Interviewer: The target is a GyrI-like small molecule binding domain-containing protein from Pseudonocardiaceae, possibly just one domain of it: MNQPSQRPDSEDGDRLVRAELAVFADDWTITVRDAAAPFDGTARPWIQALLRDFVAAQDGAIGITTARPVNVPLTIEVRSHEPAGDDLERWDHVVETGLHTPTGRLITSPFPRRDNDPTTVTVPPGHYAARVHHAGLGTMSADGLDGDDRYYLLLWPDTPRPTRVLKRYPHSIGG

The starting minibinder is: FREGLRNNSPVKVITILSKQFDELAFDEEDAEDVLETLDSVDEEKLSPGVREMYRELKAKTEKHLAELRQ

Designer: Every structure and binding effect discussed here is predicted rather than measured.

Interviewer: The first candidate edits the binder with p.Phe26Leu, where a loop phenylalanine grazes the target's Arg44. What happens?

Designer: It is predicted to be harmless, with no real gain, so the starting design remains the running best. Leucine grazes Arg44 too, suggesting the ring adds little.

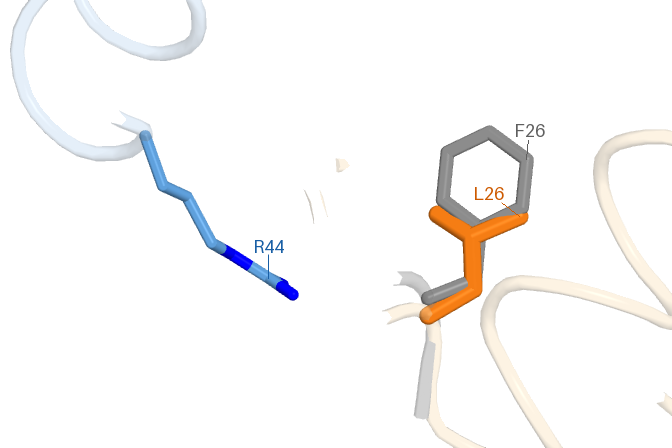
Binder edit p.Phe26Leu beside target Arg44, with the old side chain gray, the new one orange and target residues blue. Only one of the repeated predictions is pictured each time, with dashes for its possible hydrogen bonds; some don't hold up in repeat predictions, and the text doesn't count them.

Interviewer: What about p.Ser9Asp? This loop serine makes a backbone-to-backbone hydrogen bond with target Ile173.

Designer: It ranks far lower and is dropped. No reliable bound arrangement emerges. Aspartate can make the same backbone bond, so its charge or shape may fit poorly against the target's loop.

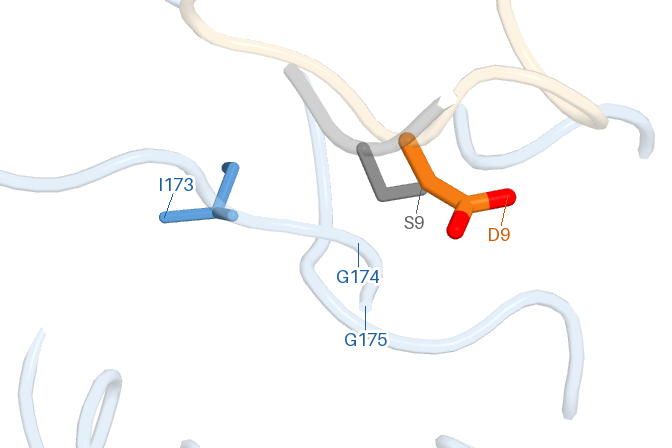
Binder edit p.Ser9Asp with target Ile173, Gly174 and Gly175.

Interviewer: Now take p.Asn7Tyr, p.Glu23Ala and p.Phe26Leu together. In helix 1, Asn7 rests against target Phe54 and bonds backbone to backbone with Ile173. In helix 2, Glu23 lies against target Thr42, while Phe26 grazes Arg44.

Designer: The combination is predicted to stabilize the complex and becomes the running best. Tyr7 keeps the asparagine's contacts and adds target Arg52 and Arg168, Ala23 still meets Thr42, and Leu26 has no consistent partner. An aromatic ring suits the flat faces of arginine and phenylalanine, making Tyr7 a plausible contributor, but its effect cannot be separated from that of Ala23.

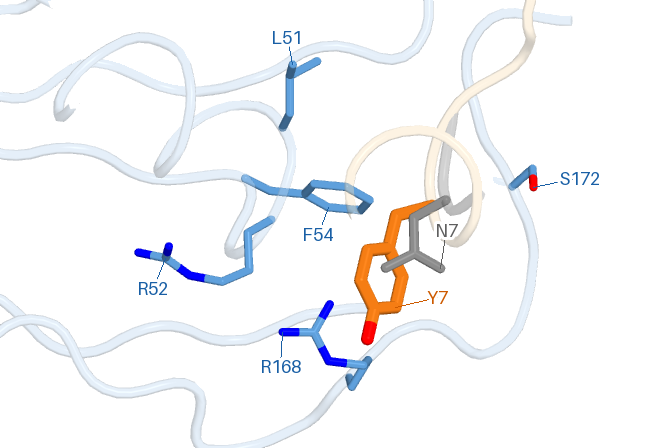
Binder edit p.Asn7Tyr among target Leu51, Arg52, Phe54, Arg168 and Ser172.

Interviewer: And p.Arg6Lys? That helix 1 arginine hydrogen-bonds to target Ser172 through a backbone atom.

Designer: The rank is essentially unchanged, and Arg6 stays. Lysine holds no steady contact with the target, so the Ser172 bond appears dispensable.

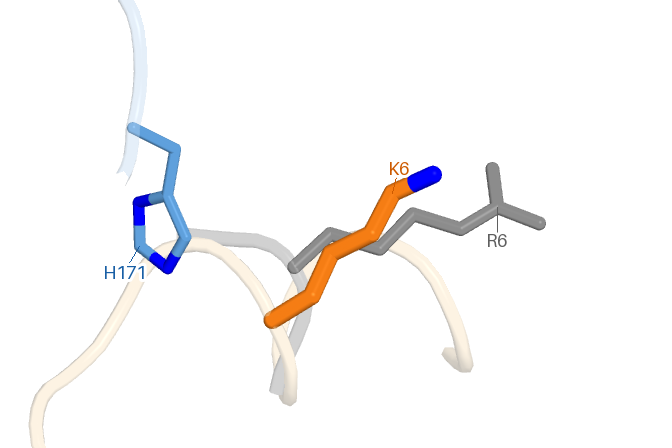
Binder edit p.Arg6Lys near target His171.

Interviewer: How do p.Arg6Pro, p.Thr15Asp and p.Gln20Glu fare together? Arg6 has that Ser172 bond, and along helix 2, Thr15 leans on target Trp28 and Gln20 on Ile47.

Designer: They are predicted to be very harmful and are discarded. The binder finds no convincing placement. Proline could disrupt helix 1, and the new acids could be costly beside hydrophobic residues, but no single edit can be blamed.

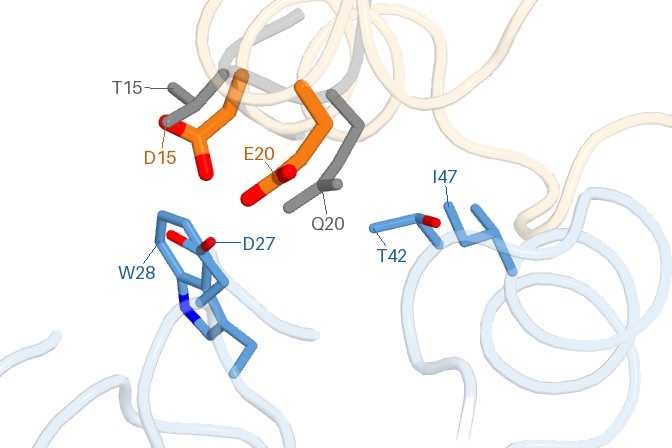
Binder edits p.Gln20Glu and p.Thr15Asp, overlaid on the earlier design's pose, with target Asp27, Trp28, Thr42 and Ile47.

Interviewer: Consider p.Tyr7Asn, p.Val11Tyr and p.Ala23Glu. Tyr7 touches target Arg52, Phe54, Arg168 and Ile173, Val11 in helix 2 has no regular partner, and Ala23 meets target Thr42.

Designer: This candidate ranks far lower, so the running best stands. How it would dock is uncertain. Two edits restore starting residues, leaving it different from the first candidate only by Tyr11. That suggests a large ring fits badly there, at least in that background.

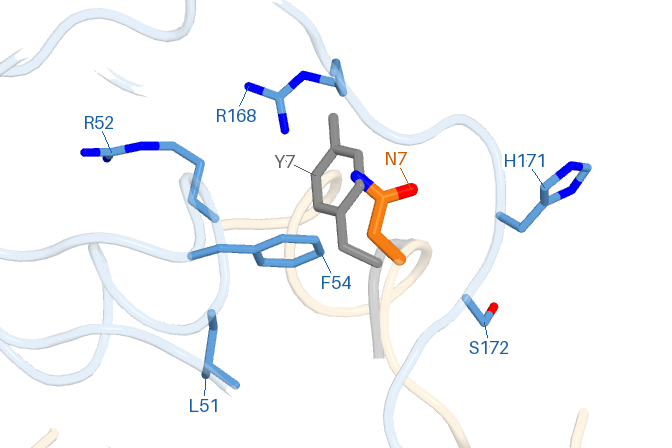
Binder edit p.Tyr7Asn with target Leu51, Arg52, Phe54, Arg168, His171 and Ser172.

Interviewer: What comes of p.Phe1Tyr, p.Gly4Phe and p.Tyr7Val? Phe1, at the binder's tip, lies against target Gln48, Gly4 in helix 1 brushes Leu51, and Tyr7 has the contacts just described.

Designer: The set is predicted to destabilize the complex severely and is not kept. There is no dependable model of it bound. Crowding at position 4 or losing the ring at 7 could be responsible, though the edits are not separated.

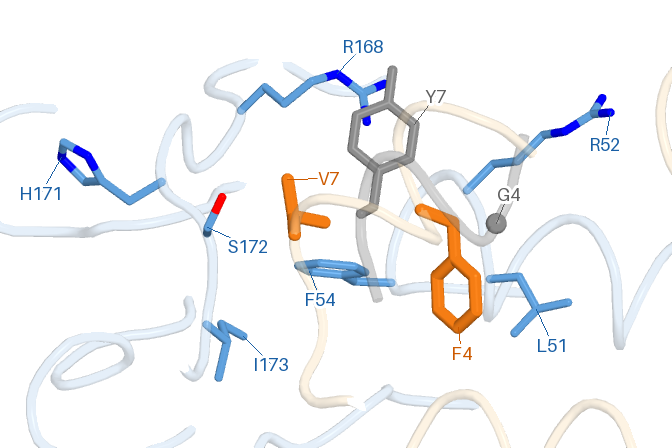
Binder edits p.Tyr7Val and p.Gly4Phe with target Leu51, Arg52, Phe54, Arg168, His171, Ser172 and Ile173.

Interviewer: And p.Val11Ile, at that helix 2 valine with no regular target partner?

Designer: It is predicted to be helpful and joins the running best. Isoleucine has no steady target contact either, but binder Ser9 now nestles against target Gly174 and hydrogen-bonds to the backbone of Gly175, and binder Ile16 meets target Asp27. Some contacts fade, including Arg6's bond to target Ser172. The benefit may be indirect, through how helix 2 and the preceding loop settle.

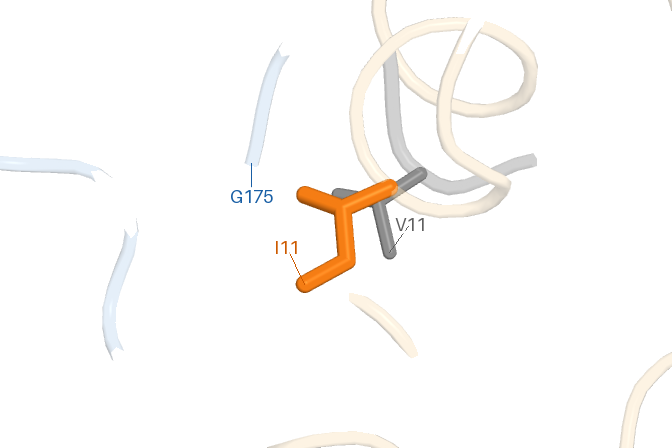
Binder edit p.Val11Ile near target Gly175.

Interviewer: What does p.Ile16Phe do, in helix 2, where the isoleucine sits against target Asp27?

Designer: The candidate ranks much lower, and Ile16 is retained. The ring meets target Ile47 and Leu51 instead. Those sound like good hydrophobic partners, so the contacts alone don't explain the drop; the extra bulk may disturb the helix's seating.

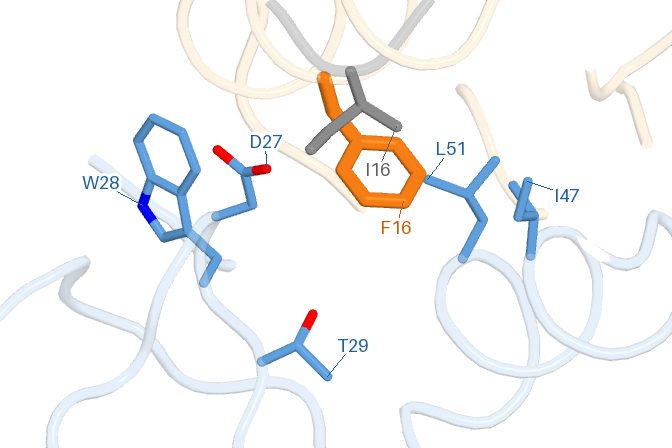
Binder edit p.Ile16Phe with target Asp27, Trp28, Thr29, Ile47 and Leu51.

Interviewer: How about p.Gly4Ile? The helix 1 glycine now skims target Leu51 and Arg52.

Designer: It is predicted to be strongly harmful, so glycine stays. Isoleucine only skims Leu51, while binder Tyr7 loses target Arg52 and binder Ser9 loses its bond to Gly175. A branched side chain probably nudges this end of the binder out of position.

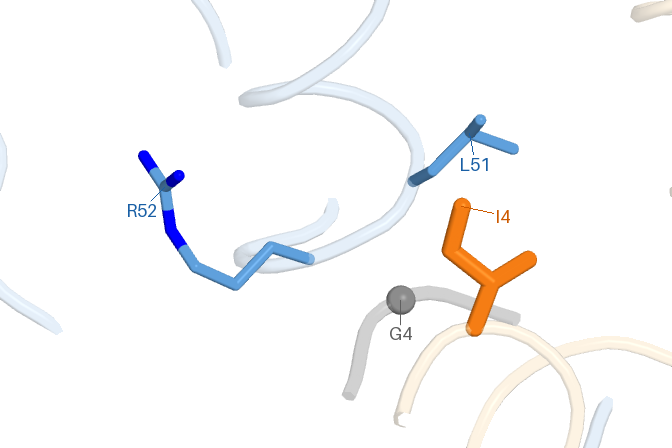
Binder edit p.Gly4Ile beside target Leu51 and Arg52.

Interviewer: Take p.Asn8Gly, p.Gln20Leu and p.Leu24Ser. The loop residue Asn8 hydrogen-bonds to the backbone of target Leu51. In helix 2, Gln20 and Leu24 both contact target Ile47, and Leu24 also has a backbone hydrogen bond with Arg44.

Designer: Together they rank far lower and are set aside. No trustworthy complex is modelled. Glycine removes a hydrogen-bonding side chain and serine a hydrophobic one, so both ends of the interface may suffer, but each edit's share is unknown.

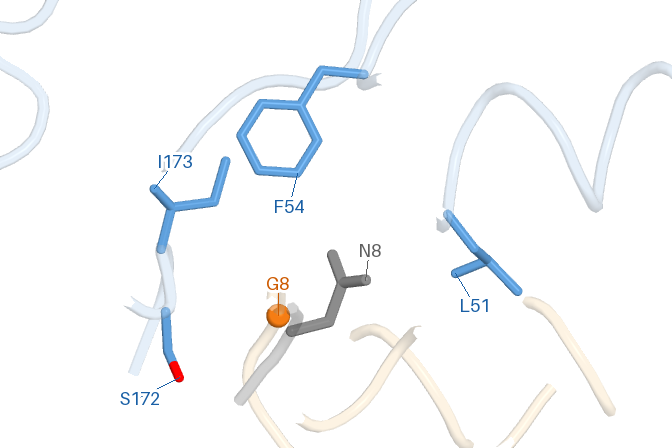
Binder edit p.Asn8Gly with target Leu51, Phe54, Ser172 and Ile173.

Interviewer: And p.Leu26Val, where the loop leucine makes only glancing contact with target Arg44?

Designer: That is predicted to destabilize the complex greatly, and Leu26 remains. Valine has no stable target contact. Binder Phe1, Leu24 and Asp30 gain packing against Arg44, but Ser9 loses target Gly174 and Gly175, and Ile16 loses target Asp27. Since phenylalanine and leucine both serve here, the shorter valine, branched near the backbone, may reshape the loop and shift the binder.

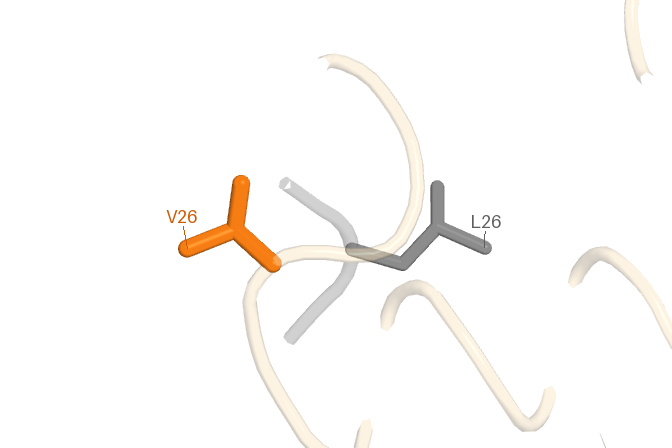
Binder edit p.Leu26Val, with the old binder overlaid on the new pose and no target residue near enough to draw.

Interviewer: What about p.Tyr7Trp? The tyrosine lies against target Arg52, Phe54 and Arg168, with its backbone bonded to Ile173.

Designer: Tryptophan ranks far lower, so Tyr7 is kept. It preserves the Phe54, Arg168 and Ile173 contacts, but exchanges Arg52 for target Pro170 and His171. The larger ring system apparently sits differently, suggesting that aromatic character alone is not enough.

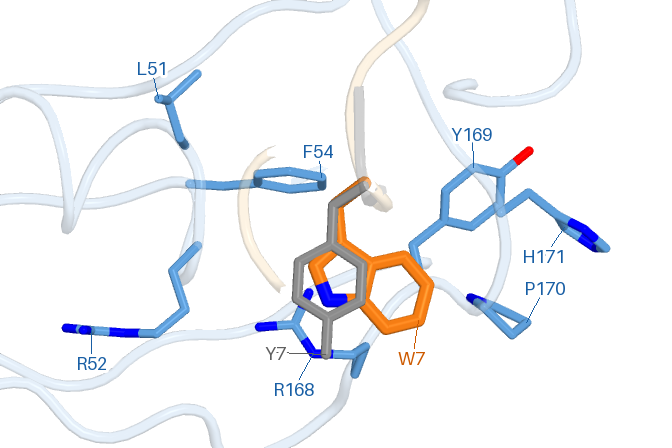
Binder edit p.Tyr7Trp among target Leu51, Arg52, Phe54, Arg168, Tyr169, Pro170 and His171.

Interviewer: How does p.Lys12Ile fare? This helix 2 lysine rests on target Trp28.

Designer: It is predicted to stabilize the complex, giving a new running best. Isoleucine touches both Trp28 and target Ile173. Binder Asn8 also gains Ile173 and Arg6 regains its bond to target Ser172, though Ser9 loses its bond to Gly175. A compact nonpolar side chain probably fits between these hydrophobic residues better than a flexible, charged one.

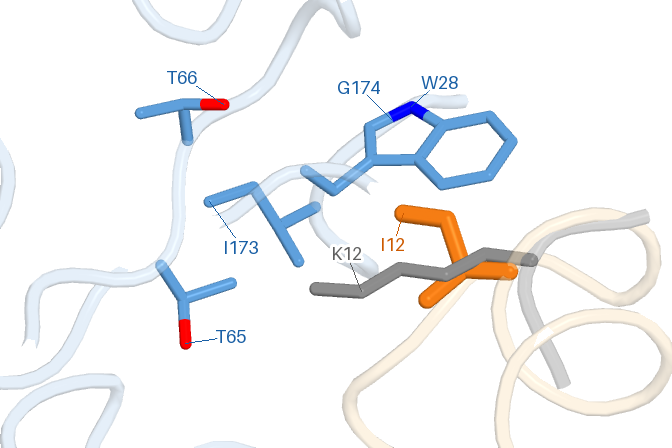
Binder edit p.Lys12Ile with target Trp28, Thr65, Thr66, Ile173 and Gly174.

Interviewer: And p.Phe1Met, p.Ile12Lys and p.Glu62Lys together? Phe1 lightly touches target Arg44 and Gln48, Ile12 spans target Trp28 and Ile173, and Glu62 in helix 4 has no steady target contact.

Designer: They are predicted to be very harmful, and none is carried forward. Met1 just reaches target Leu51, Lys62 stays without a partner, and Lys12 keeps Trp28 but trades Ile173 for Gly174. Binder Asp27 gains a salt bridge to target Arg44, while binder Asn8 loses Ile173 and Ile11 loses a contact with Trp28. Undoing the isoleucine at 12 likely contributes, although the other edits may too.

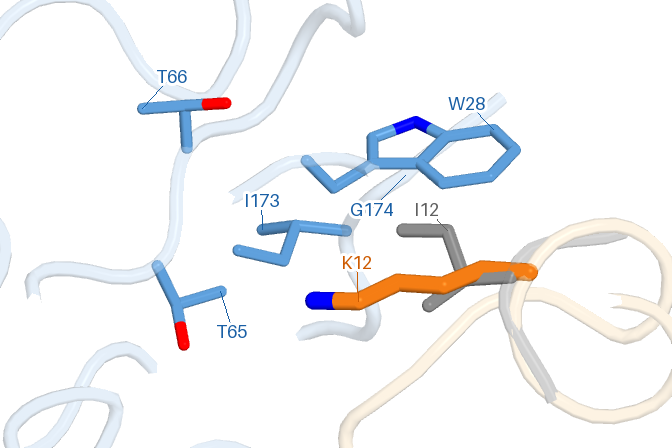
Binder edit p.Ile12Lys with target Trp28, Thr65, Thr66, Ile173 and Gly174.

Interviewer: Which design is best overall?

Designer: The one carrying p.Asn7Tyr, p.Val11Ile, p.Lys12Ile, p.Glu23Ala and p.Phe26Leu. It ranks far higher than the start, with a confidently predicted interface. Its sequence is: FREGLRYNSPIIVITILSKQFDALALDEEDAEDVLETLDSVDEEKLSPGVREMYRELKAKTEKHLAELRQ

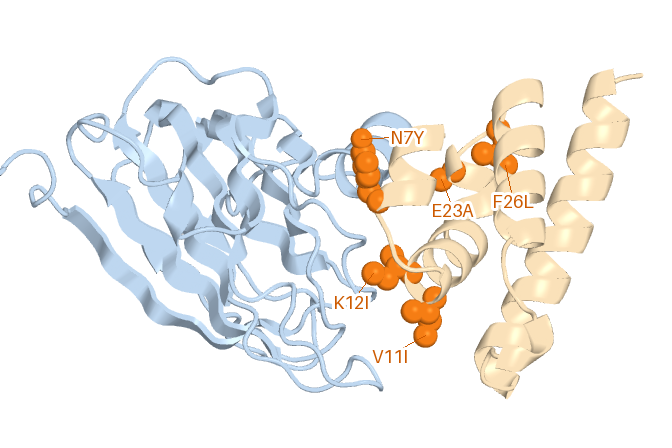
The whole final complex, with the target pale blue, the binder pale orange and side chains that differ from the start as orange spheres.

Interviewer: What does this target want from a binder?

Designer: The predictions favor a binder whose positions 7 and 9 pair backbone to backbone with target Ile173. Tyrosine suits position 7, against target Arg52, Phe54 and Arg168. Asn8 bonds to the backbone of target Leu51, and a small, neutral serine suits position 9.

Along helix 2, they favor isoleucines at 11 and 12 against target Trp28, with Ile12 also reaching Ile173. Binder Thr15 adds to the Trp28 patch, Ile16 and Lys19 meet target Asp27, Gln20 and Leu24 cover Ile47, and Ala23 meets Thr42. Salt bridges join binder Lys19 to target Asp27 and binder Asp30 to target Arg44, though neither is probed by an edit. Position 6 accepts arginine or lysine.

The predictions argue against added bulk, such as isoleucine at 4, tryptophan at 7, phenylalanine at 16 and probably tyrosine at 11. They also disfavor aspartate at 9 and valine at 26, a position that matters despite hardly touching the target.